Client: The target is a bacterial DUF1844 domain-containing protein: MENNDQLFIQLMYIFHSSAMVALGKLKNPATDKIERDLEQAKQSIDILEMLKEKTKGNLSPEMSGVLDKFLTELRLNFVDEKNKDLIGS

The starting antibody Fv, numbered sequentially along each chain, is: VH: EVQLVESGGGLVQPGGSLRLSCAASGFTNDYHQSHWVRQATGKGLEWVSGISASGKTYYPDSVKGRFTISRENAKNSLYLQMNSLRAGDTAVYYCARIIIEDYGSDKLTVVWGQGTTVTVSS VL: DIQMTQSPSTLSASVGDRVTITCRASQSISSKLAWYQQKPGKAPKLLIYKASNLQSGVPSRFSGSGSGTEFTLTISSLQPDDFATYYCKQYKDGPTFGQGTKVEIK

Predicted structure:
């Protein structure tokens, strides 16, 4: 795997982790607490989607696949958390 | 328009098993949660299982360990495997789906099937 | 388990009447309550969620109120289509339904 590919993967993990923290799925390292912030979760997901759009046609199939997996996972978890607020489990 | 159709109900002896299916037709997406709700004749509604958009499964104590919910999004189908059936499981079983139009939307659609009847009798 | 108790169990009313149905939770459920309508031989239909939010396509004569442990469904002017059984459902923890209220023609 090329060095720039590894750096891009690291960038994707940063925003994936930020979104997971905001979804209440990971402990916030700054506060040592599990807390939700769905507005911030959506912001992190939107950044990953922006990365996908700005890199369209310029990612390897492996890299594009990782980004698509992250977006799918995060969107489904976001819907889970939103549904708890709207109509229940 | 989304429509749900249940199937797989029937007559079964105590201790037996049945597998219920719920087929969705019309436009839908992966942003849905699905549930099974049952109703005995002349009685109220009882929730018996759910599966979230991300695939997490949930059960009340009355069916935990005996019933298993599962889903095939590629086939727009929901399932309920019912084992160790008892007379108290006799009911009409409905599937229900709550669909979020898009992951960032507050707009939702709630759809129910017409039900399938399960009778547990010697 | 959070138990839901509806009153009355049966209600007789005429077209045009104002109808109220009450639902009490055994512990606070905040506003995580839905109201469903069910007609004989049919699946339930969602009317109201989050205690007071009217579902799309439901007539405005239906309204919901309450929070905590006491909730009310109101039909401001009963129509022929409204004769049915109504259920509340809490969804704070392991969803549970009330026992139902049958609204019958007087």
């Amino acid at each position: 795997m090329e060095n720039n590919d590894q750096l891009f993967i690291q960038l994707m993990y940063i925003f994936h982790s930020s979104a997971m923290v905001a979804l209440g799925k990971l402990k916030n390292p700054a506060t040592d607490k599990i807390e939700r912030d769905l507005e911030q979760a959506k912001q992190s997901i939107d950044i990953l989607e922006m990365l996908k759009e700005k890199t369209k046609g310029n990612l390897s199939p492996e890299m594009s696949g990782v980004l698509d997996k992250f977006l799918t996972e995060l969107r489904l978890n976001f819907v889970d958390e939103k549904n708890k607020d709207l109509i229940g489990s | 328009e989304v429509q749900l159709v249940e199937s797989g109900g029937g007559l079964v002896q105590p201790g037996g098993s049945l597998r219920l299916s719920c087929a969705a037709s019309g436009f839908t997406n992966d942003y849905h949660q699905s549930h099974w709700v049952r109703q005995a004749t002349g009685k109220g509604l009882e929730w018996v299982s759910g599966i979230s958009a991300s695939g997490k499964t949930y059960y009340p104590d009355s069916v935990k360990g005996r019933f298993t919910i599962s889903r095939e999004n590629a086939k727009n189908s929901l399932y309920l495997q019912m084992n160790s059936l008892r007379a108290g499981d006799t009911a009409v079983y409905y599937c229900a789906r709550i669909i979020i139009e898009d992951y960032g939307s507050d707009k939702l659609t709630v759809v129910w099937g017409q039900g399938t009847t399960v009778t547990v009798s010697s | 388990d959070i138990q839901m108790t509806q009153s009355p169990s049966t209600l007789s009313a005429s077209v045009g009447d104002r109808v109220t149905i009450t639902c009490r939770a055994s512990q606070s459920i905040s506003s995580k309550l839905a109201w469903y309508q069910q007609k004989p031989g049919k699946a339930p239909k969602l009317l109201i969620y989050k205690a007071s939010n009217l579902q799309s396509g439901v007539p405005s004569r239906f309204s919901g109120s309450g929070s905590g442990t006491e909730f009310t469904l109101t039909i401001s002017s009963l129509q022929p289509d409204d004769f049915a059984t109504y259920y509340c459902k809490q969804y704070k923890d392991g969803p549970t339904f009330g026992q139902g209220t049958k609204v019958e023609i007087k």

How does it sit?

Consultant: Every structure and binding outcome here is a prediction from modelled complexes, not a measurement. Heavy-chain CDR-H1 and CDR-H2 meet the target helix around L76, V79 and D80, while CDR-H3 reaches target I45, F78 and K82. Both chains hold the target's tail around L86, I87 and G88.

Client: Heavy-chain S52 and S54 hydrogen-bond to target D80, and heavy-chain L108 touches target L86. Does S52->K + S54->K + L108->T leave affinity intact?

Consultant: No, predicted affinity drops sharply, and no reliable pose emerges. Lysine complements aspartate's charge but may be too long to replace these serines, though no mutation is isolated.

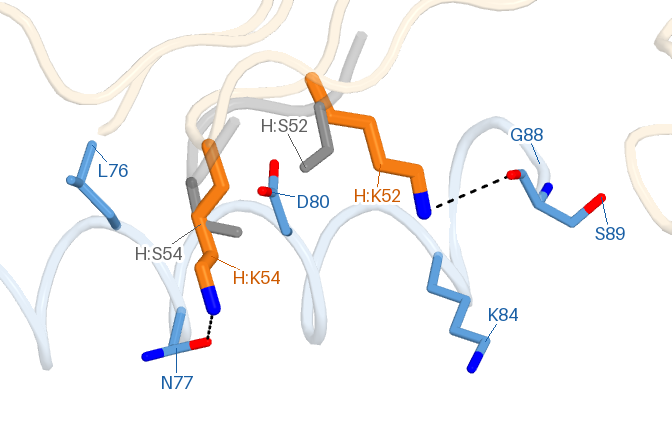
Heavy-chain S52->K + S54->K near target L76, N77 and D80, with old side chains gray, new ones orange and target residues blue. These views use one predicted model apiece and draw its polar contacts as dashes; only those that persist from model to model count as bonds in the text.

Client: Determine whether binding rises after heavy-chain Y31->Q + S54->Y + light-chain Y49->L. The old residues touch target R75/L76/V79, L76/D80 and L86/I87, respectively.

Consultant: No, modelled binding falls steeply. Without a trustworthy pose, I can only suspect lost aromatic packing or crowding near target D80.

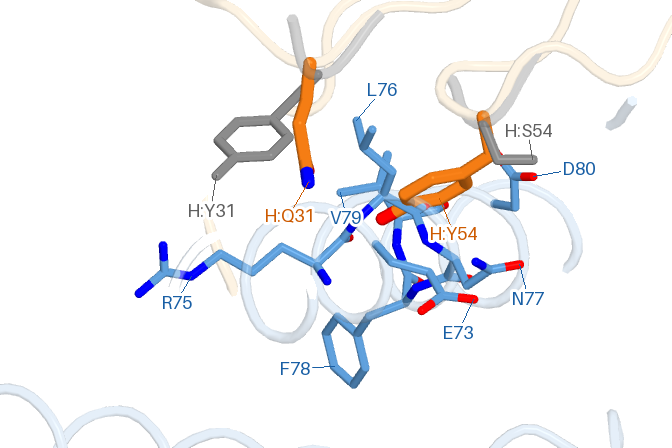
Heavy-chain Y31->Q + S54->Y, overlaid on the earlier pose, near target R75, L76 and D80.

Client: Is heavy-chain S54->T + light-chain Y91->F expected to increase affinity? The serine bonds to target D80; the tyrosine lies along target L86, I87 and G88, bonding to L86's backbone.

Consultant: Yes, an increase is expected, making this the best design so far. Threonine keeps the hydrogen bonds and adds packing against target N77 and D80, plausibly through its extra methyl. Phenylalanine retains the tail packing without the hydrogen bond. Both carry forward.

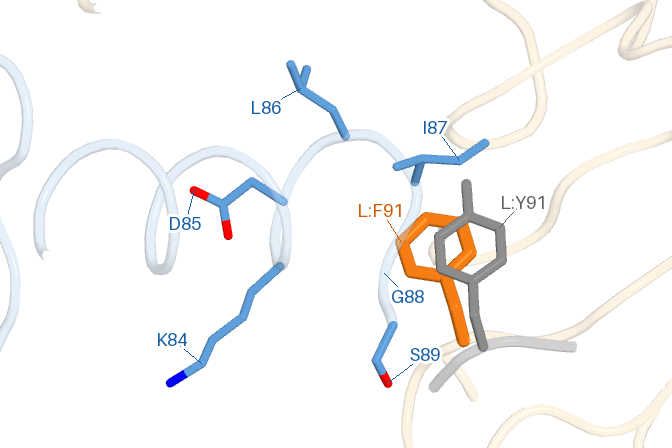
Light-chain Y91->F beside target L86, I87 and G88.

Client: With heavy-chain S52->A + Y103->S + light-chain K50->R, does the binder become less sticky? The serine bonds to target D80, the tyrosine contacts target I45, D46, R75 and F78, and the lysine pairs backbones with target L86.

Consultant: Yes, it is predicted to be much less sticky, with no dependable pose. Losing both a hydroxyl partner for target D80 and a large ring could explain that.

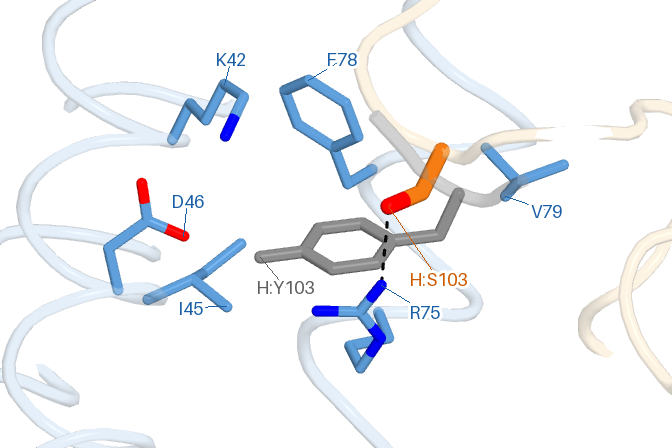
Heavy-chain Y103->S near target I45, D46, R75 and F78.

Client: If we make heavy-chain Y31->R + S105->Q + light-chain F91->R, do we lose affinity? These positions currently meet target R75/L76/V79, K82 and the tail, respectively.

Consultant: Yes, computed affinity falls heavily, and the binder's placement is uncertain. Charged arginines probably substitute poorly for rings resting against largely hydrophobic surfaces.

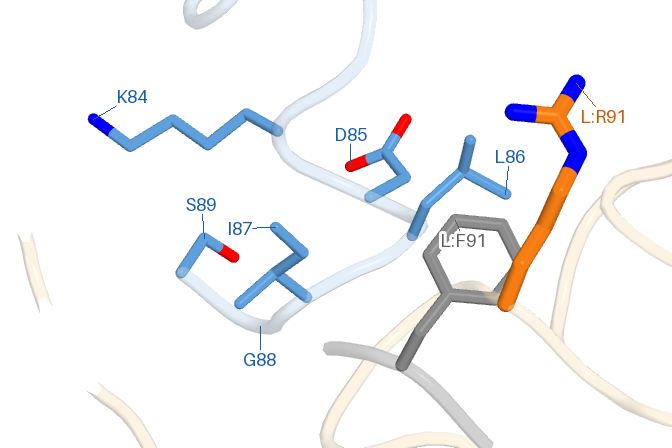
Light-chain F91->R near target L86, I87 and G88.

Client: Is the effect of light-chain F91->Y + K92->S positive, negative, or null? The phenylalanine lines the target's tail; the lysine has no lasting contact.

Consultant: Essentially null in the prediction, so neither is kept. Tyrosine packs only against target L86, and serine finds no partner. That restoring tyrosine costs so little suggests heavy-chain T54 mattered more in the earlier gain.

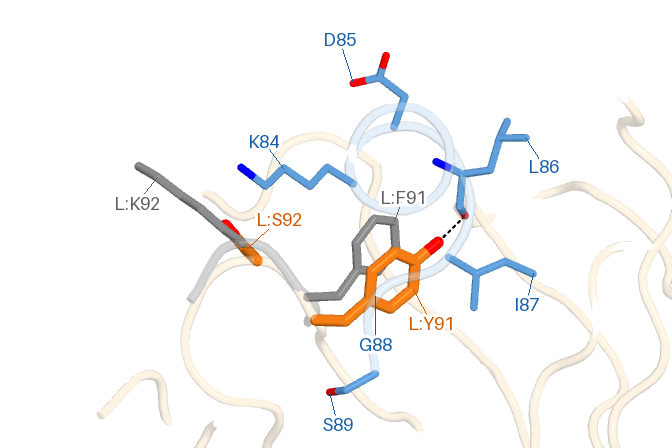
Light-chain F91->Y + K92->S with target K84 through S89.

Client: Heavy-chain D30 grazes target L76, while heavy-chain Y103 rests on target I45, R75 and F78 and bonds to D46. Does D30->Y + Y103->G leave affinity intact?

Consultant: Yes, predicted affinity is about the same, though the mutant is not adopted. The new tyrosine only skims target L76, and glycine hardly reaches target K42. New hydrogen bonds from heavy-chain Q33 to target D80 and N83 may offset the missing ring.

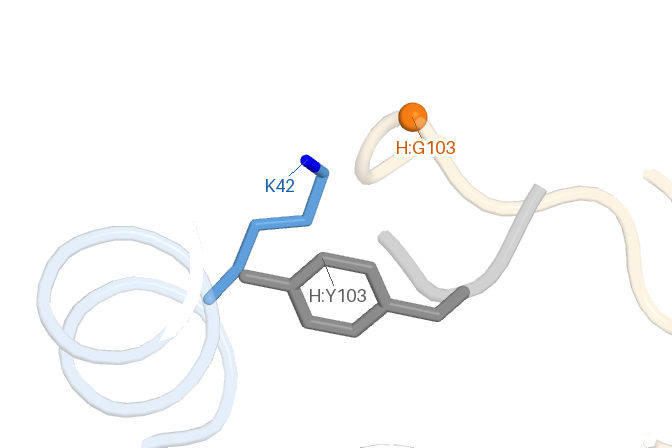
Heavy-chain Y103->G near target K42, with the old binder overlaid on the new pose.

Client: Determine whether binding rises after heavy-chain D30->E + G104->L. The aspartate just brushes target L76, and the glycine target K42, F78 and K82.

Consultant: Yes, modelled binding rises greatly, and both join the best design so far. Glutamate packs against target L76; leucine covers target K42 and F78 and bonds through its backbone to K82. Heavy-chain Y103 also gains hydrogen bonds to target E49 and K82. The longer side chains probably fill space left open before.

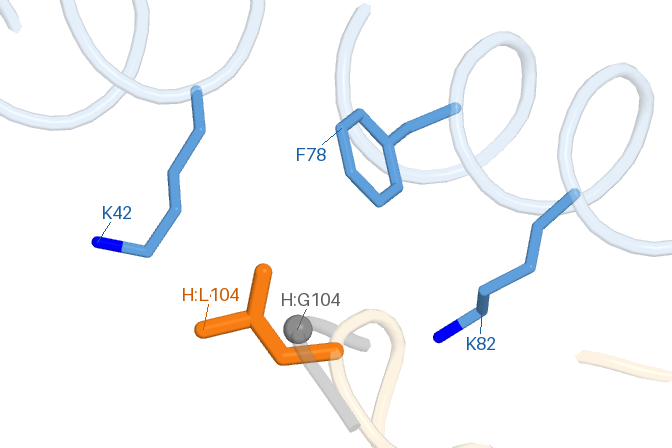
Heavy-chain G104->L beside target K42, F78 and K82.

Client: Is heavy-chain Y103->H + light-chain Y49->H expected to increase affinity? The first tyrosine now contacts target I45, E49, R75, F78 and K82; the second leans on target L86.

Consultant: No, a large decrease is expected. Heavy-chain H103 keeps only target R75 and F78, and light-chain H49 scarcely reaches target L86. Smaller, more polar rings probably cover these patches less well.

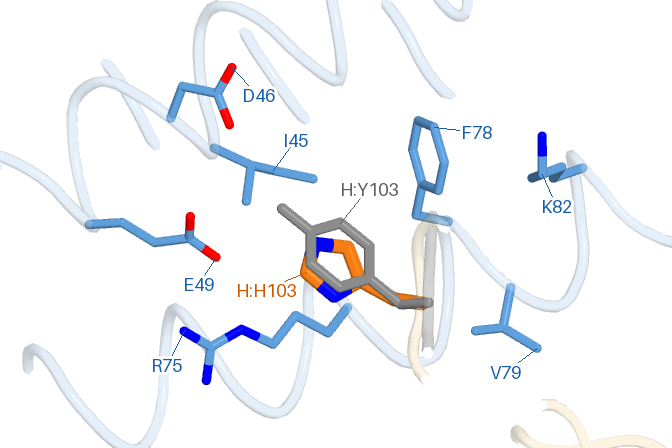
Heavy-chain Y103->H near target I45, E49, R75 and F78.

Client: Does heavy-chain Q33->E + Y103->G make the binder less sticky? The glutamine touches target N83 and S89 and bonds to G88's backbone; the tyrosine spans target I45 and F78, bonding to E49.

Consultant: Yes, far less sticky by prediction. Glutamate bonds to target N83 and S89 instead, glycine makes only glancing contacts, and heavy-chain L104 loses target F78. Glycine was tolerated earlier, so either glutamate is costly or the ring matters more beside that leucine.

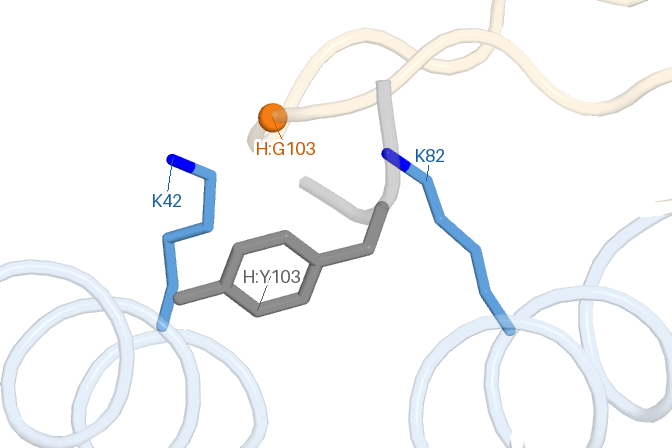
Heavy-chain Y103->G near target K42 and K82, with the old binder overlaid on the new pose.

Client: If we make heavy-chain H35->T + L108->P, do we lose affinity? The histidine touches target S89, and the leucine now only grazes target L86 and I87.

Consultant: Yes, computed affinity falls sharply. Threonine skims target I87, proline has no stable contact, and the pose shifts, losing hydrogen bonds to target E49, K82 and G88. Proline's constrained backbone may distort CDR-H3.

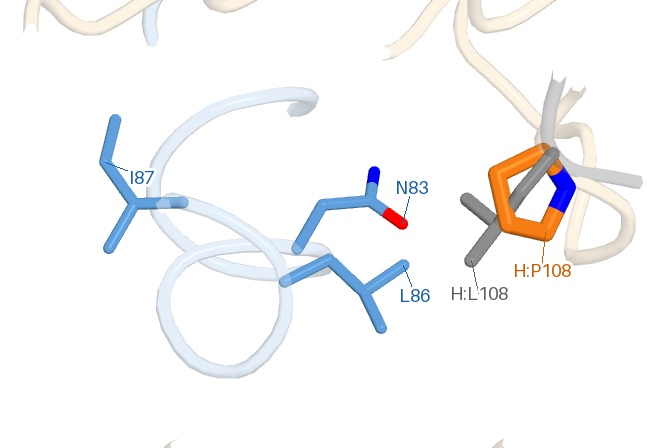
Heavy-chain L108->P near target N83, L86 and I87.

Client: Is the effect of heavy-chain L104->G + light-chain F91->W positive, negative, or null? The leucine covers target K42 and F78, the phenylalanine target L86 through G88.

Consultant: Strongly negative, as modelled. Tryptophan keeps the tail packing and adds a bond to target K84's backbone. Glycine gives up the leucine's packing, and heavy-chain Y103 loses its bonds to target E49 and K82. That points toward the missing leucine, although tryptophan's bulk could contribute.

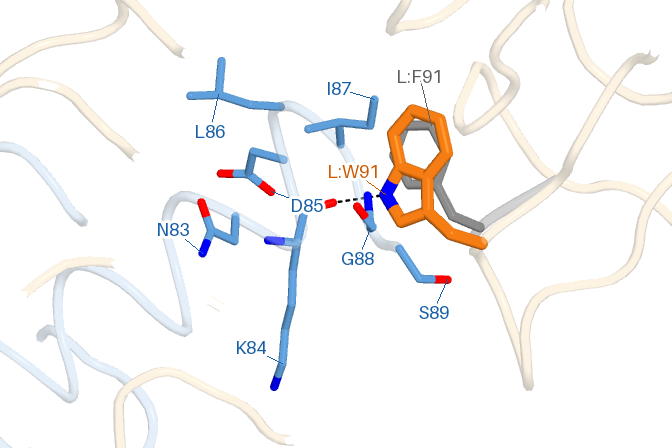
Light-chain F91->W beside target K84, L86, I87 and G88.

Client: Does heavy-chain Y58->Q + Y103->F leave affinity intact? The first tyrosine touches target S89; the second bonds to target E49 and K82 while covering I45, R75 and F78.

Consultant: No, predicted affinity drops. Glutamine hydrogen-bonds to target S89, while phenylalanine settles against target K42, F78 and V79, and heavy-chain L104 loses target F78. The hydroxyl's bond to target E49 may have positioned the ring to leave room for leucine.

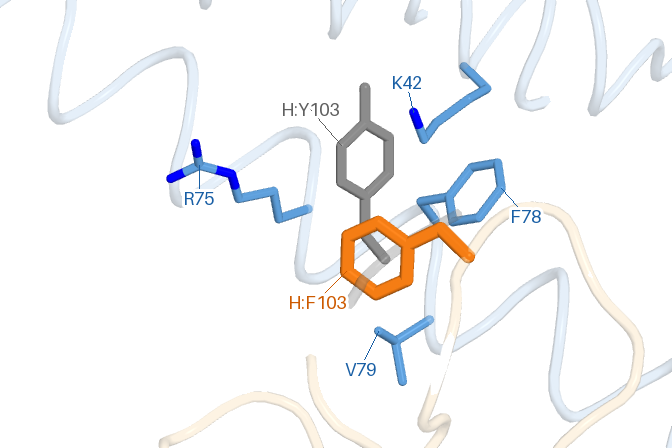
Heavy-chain Y103->F near target K42, F78 and V79, with the old binder overlaid on the new pose.

Client: Determine whether binding rises after heavy-chain H35->S + L104->Y + S105->E. These positions contact target S89, K42/F78/K82 and K82, respectively.

Consultant: No, it is predicted to fall steeply. Tyrosine preserves the leucine's contacts, but serine loses target S89 and glutamate loses the backbone bond to target K82. The binder shifts, giving up bonds to target E49 and G88, which may explain the loss without singling out a mutation.

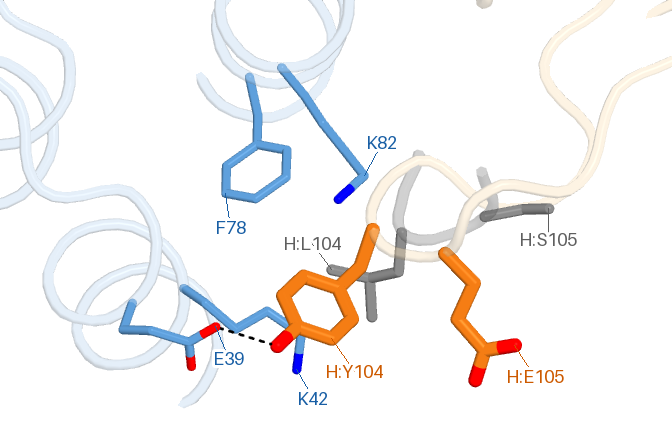
Heavy-chain L104->Y + S105->E near target E39, K42, F78 and K82.

Client: Is heavy-chain H35->T + I100->L + E101->D expected to increase affinity? The histidine touches target S89, the isoleucine brushes target V79, K82 and N83, and the glutamate has no steady partner.

Consultant: Yes, an increase is expected, and all three are kept. Leucine packs against target V79 and K82, perhaps because its branching fits better. Aspartate stays unengaged and threonine only grazes target S89, which heavy-chain W47 now touches and hydrogen-bonds. Threonine's acceptability here casts further suspicion on the earlier proline.

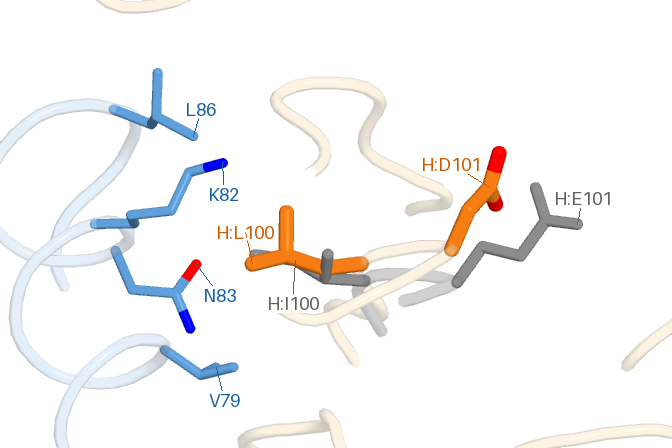
Heavy-chain I100->L + E101->D near target V79, K82 and N83.

Client: Which design is best overall?

Consultant: This one, predicted to bind far better than the start, with a confidently modelled interface. It carries heavy-chain D30->E + H35->T + S54->T + I100->L + E101->D + G104->L + light-chain Y91->F: VH: EVQLVESGGGLVQPGGSLRLSCAASGFTNEYHQSTWVRQATGKGLEWVSGISATGKTYYPDSVKGRFTISRENAKNSLYLQMNSLRAGDTAVYYCARIILDDYLSDKLTVVWGQGTTVTVSS VL: DIQMTQSPSTLSASVGDRVTITCRASQSISSKLAWYQQKPGKAPKLLIYKASNLQSGVPSRFSGSGSGTEFTLTISSLQPDDFATYYCKQFKDGPTFGQGTKVEIK

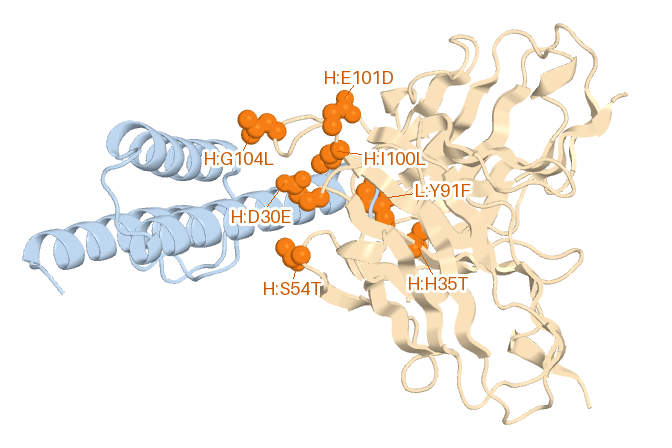
The final complex, with the target pale blue, the binder pale orange and side chains changed from the start as orange spheres.

Client: What does this target want from a binder?

Consultant: The predictions favor small hydroxyl residues at heavy-chain 52 and 54 for target D80, surrounded by hydrophobic packing: heavy-chain Y31 on target L76 and V79, and leucines at heavy-chain 100 and 104 on target V79/K82 and K42/F78. Beside the latter leucine, tyrosine seems preferred at heavy-chain 103, covering target I45, R75 and F78 and bonding to E49. Target K82 takes backbone hydrogen bonds from CDR-H3 and a salt bridge from heavy-chain D106. The tail suits aromatic light-chain Y49 and F91, with polar partners such as heavy-chain Q33.

The predictions disfavor bulky residues beside target D80, charged or more polar replacements for the rings at heavy-chain 31 and light-chain 49, arginine at light-chain 91, and proline at heavy-chain 108. Every mutant combines mutations, so these individual preferences remain inferences.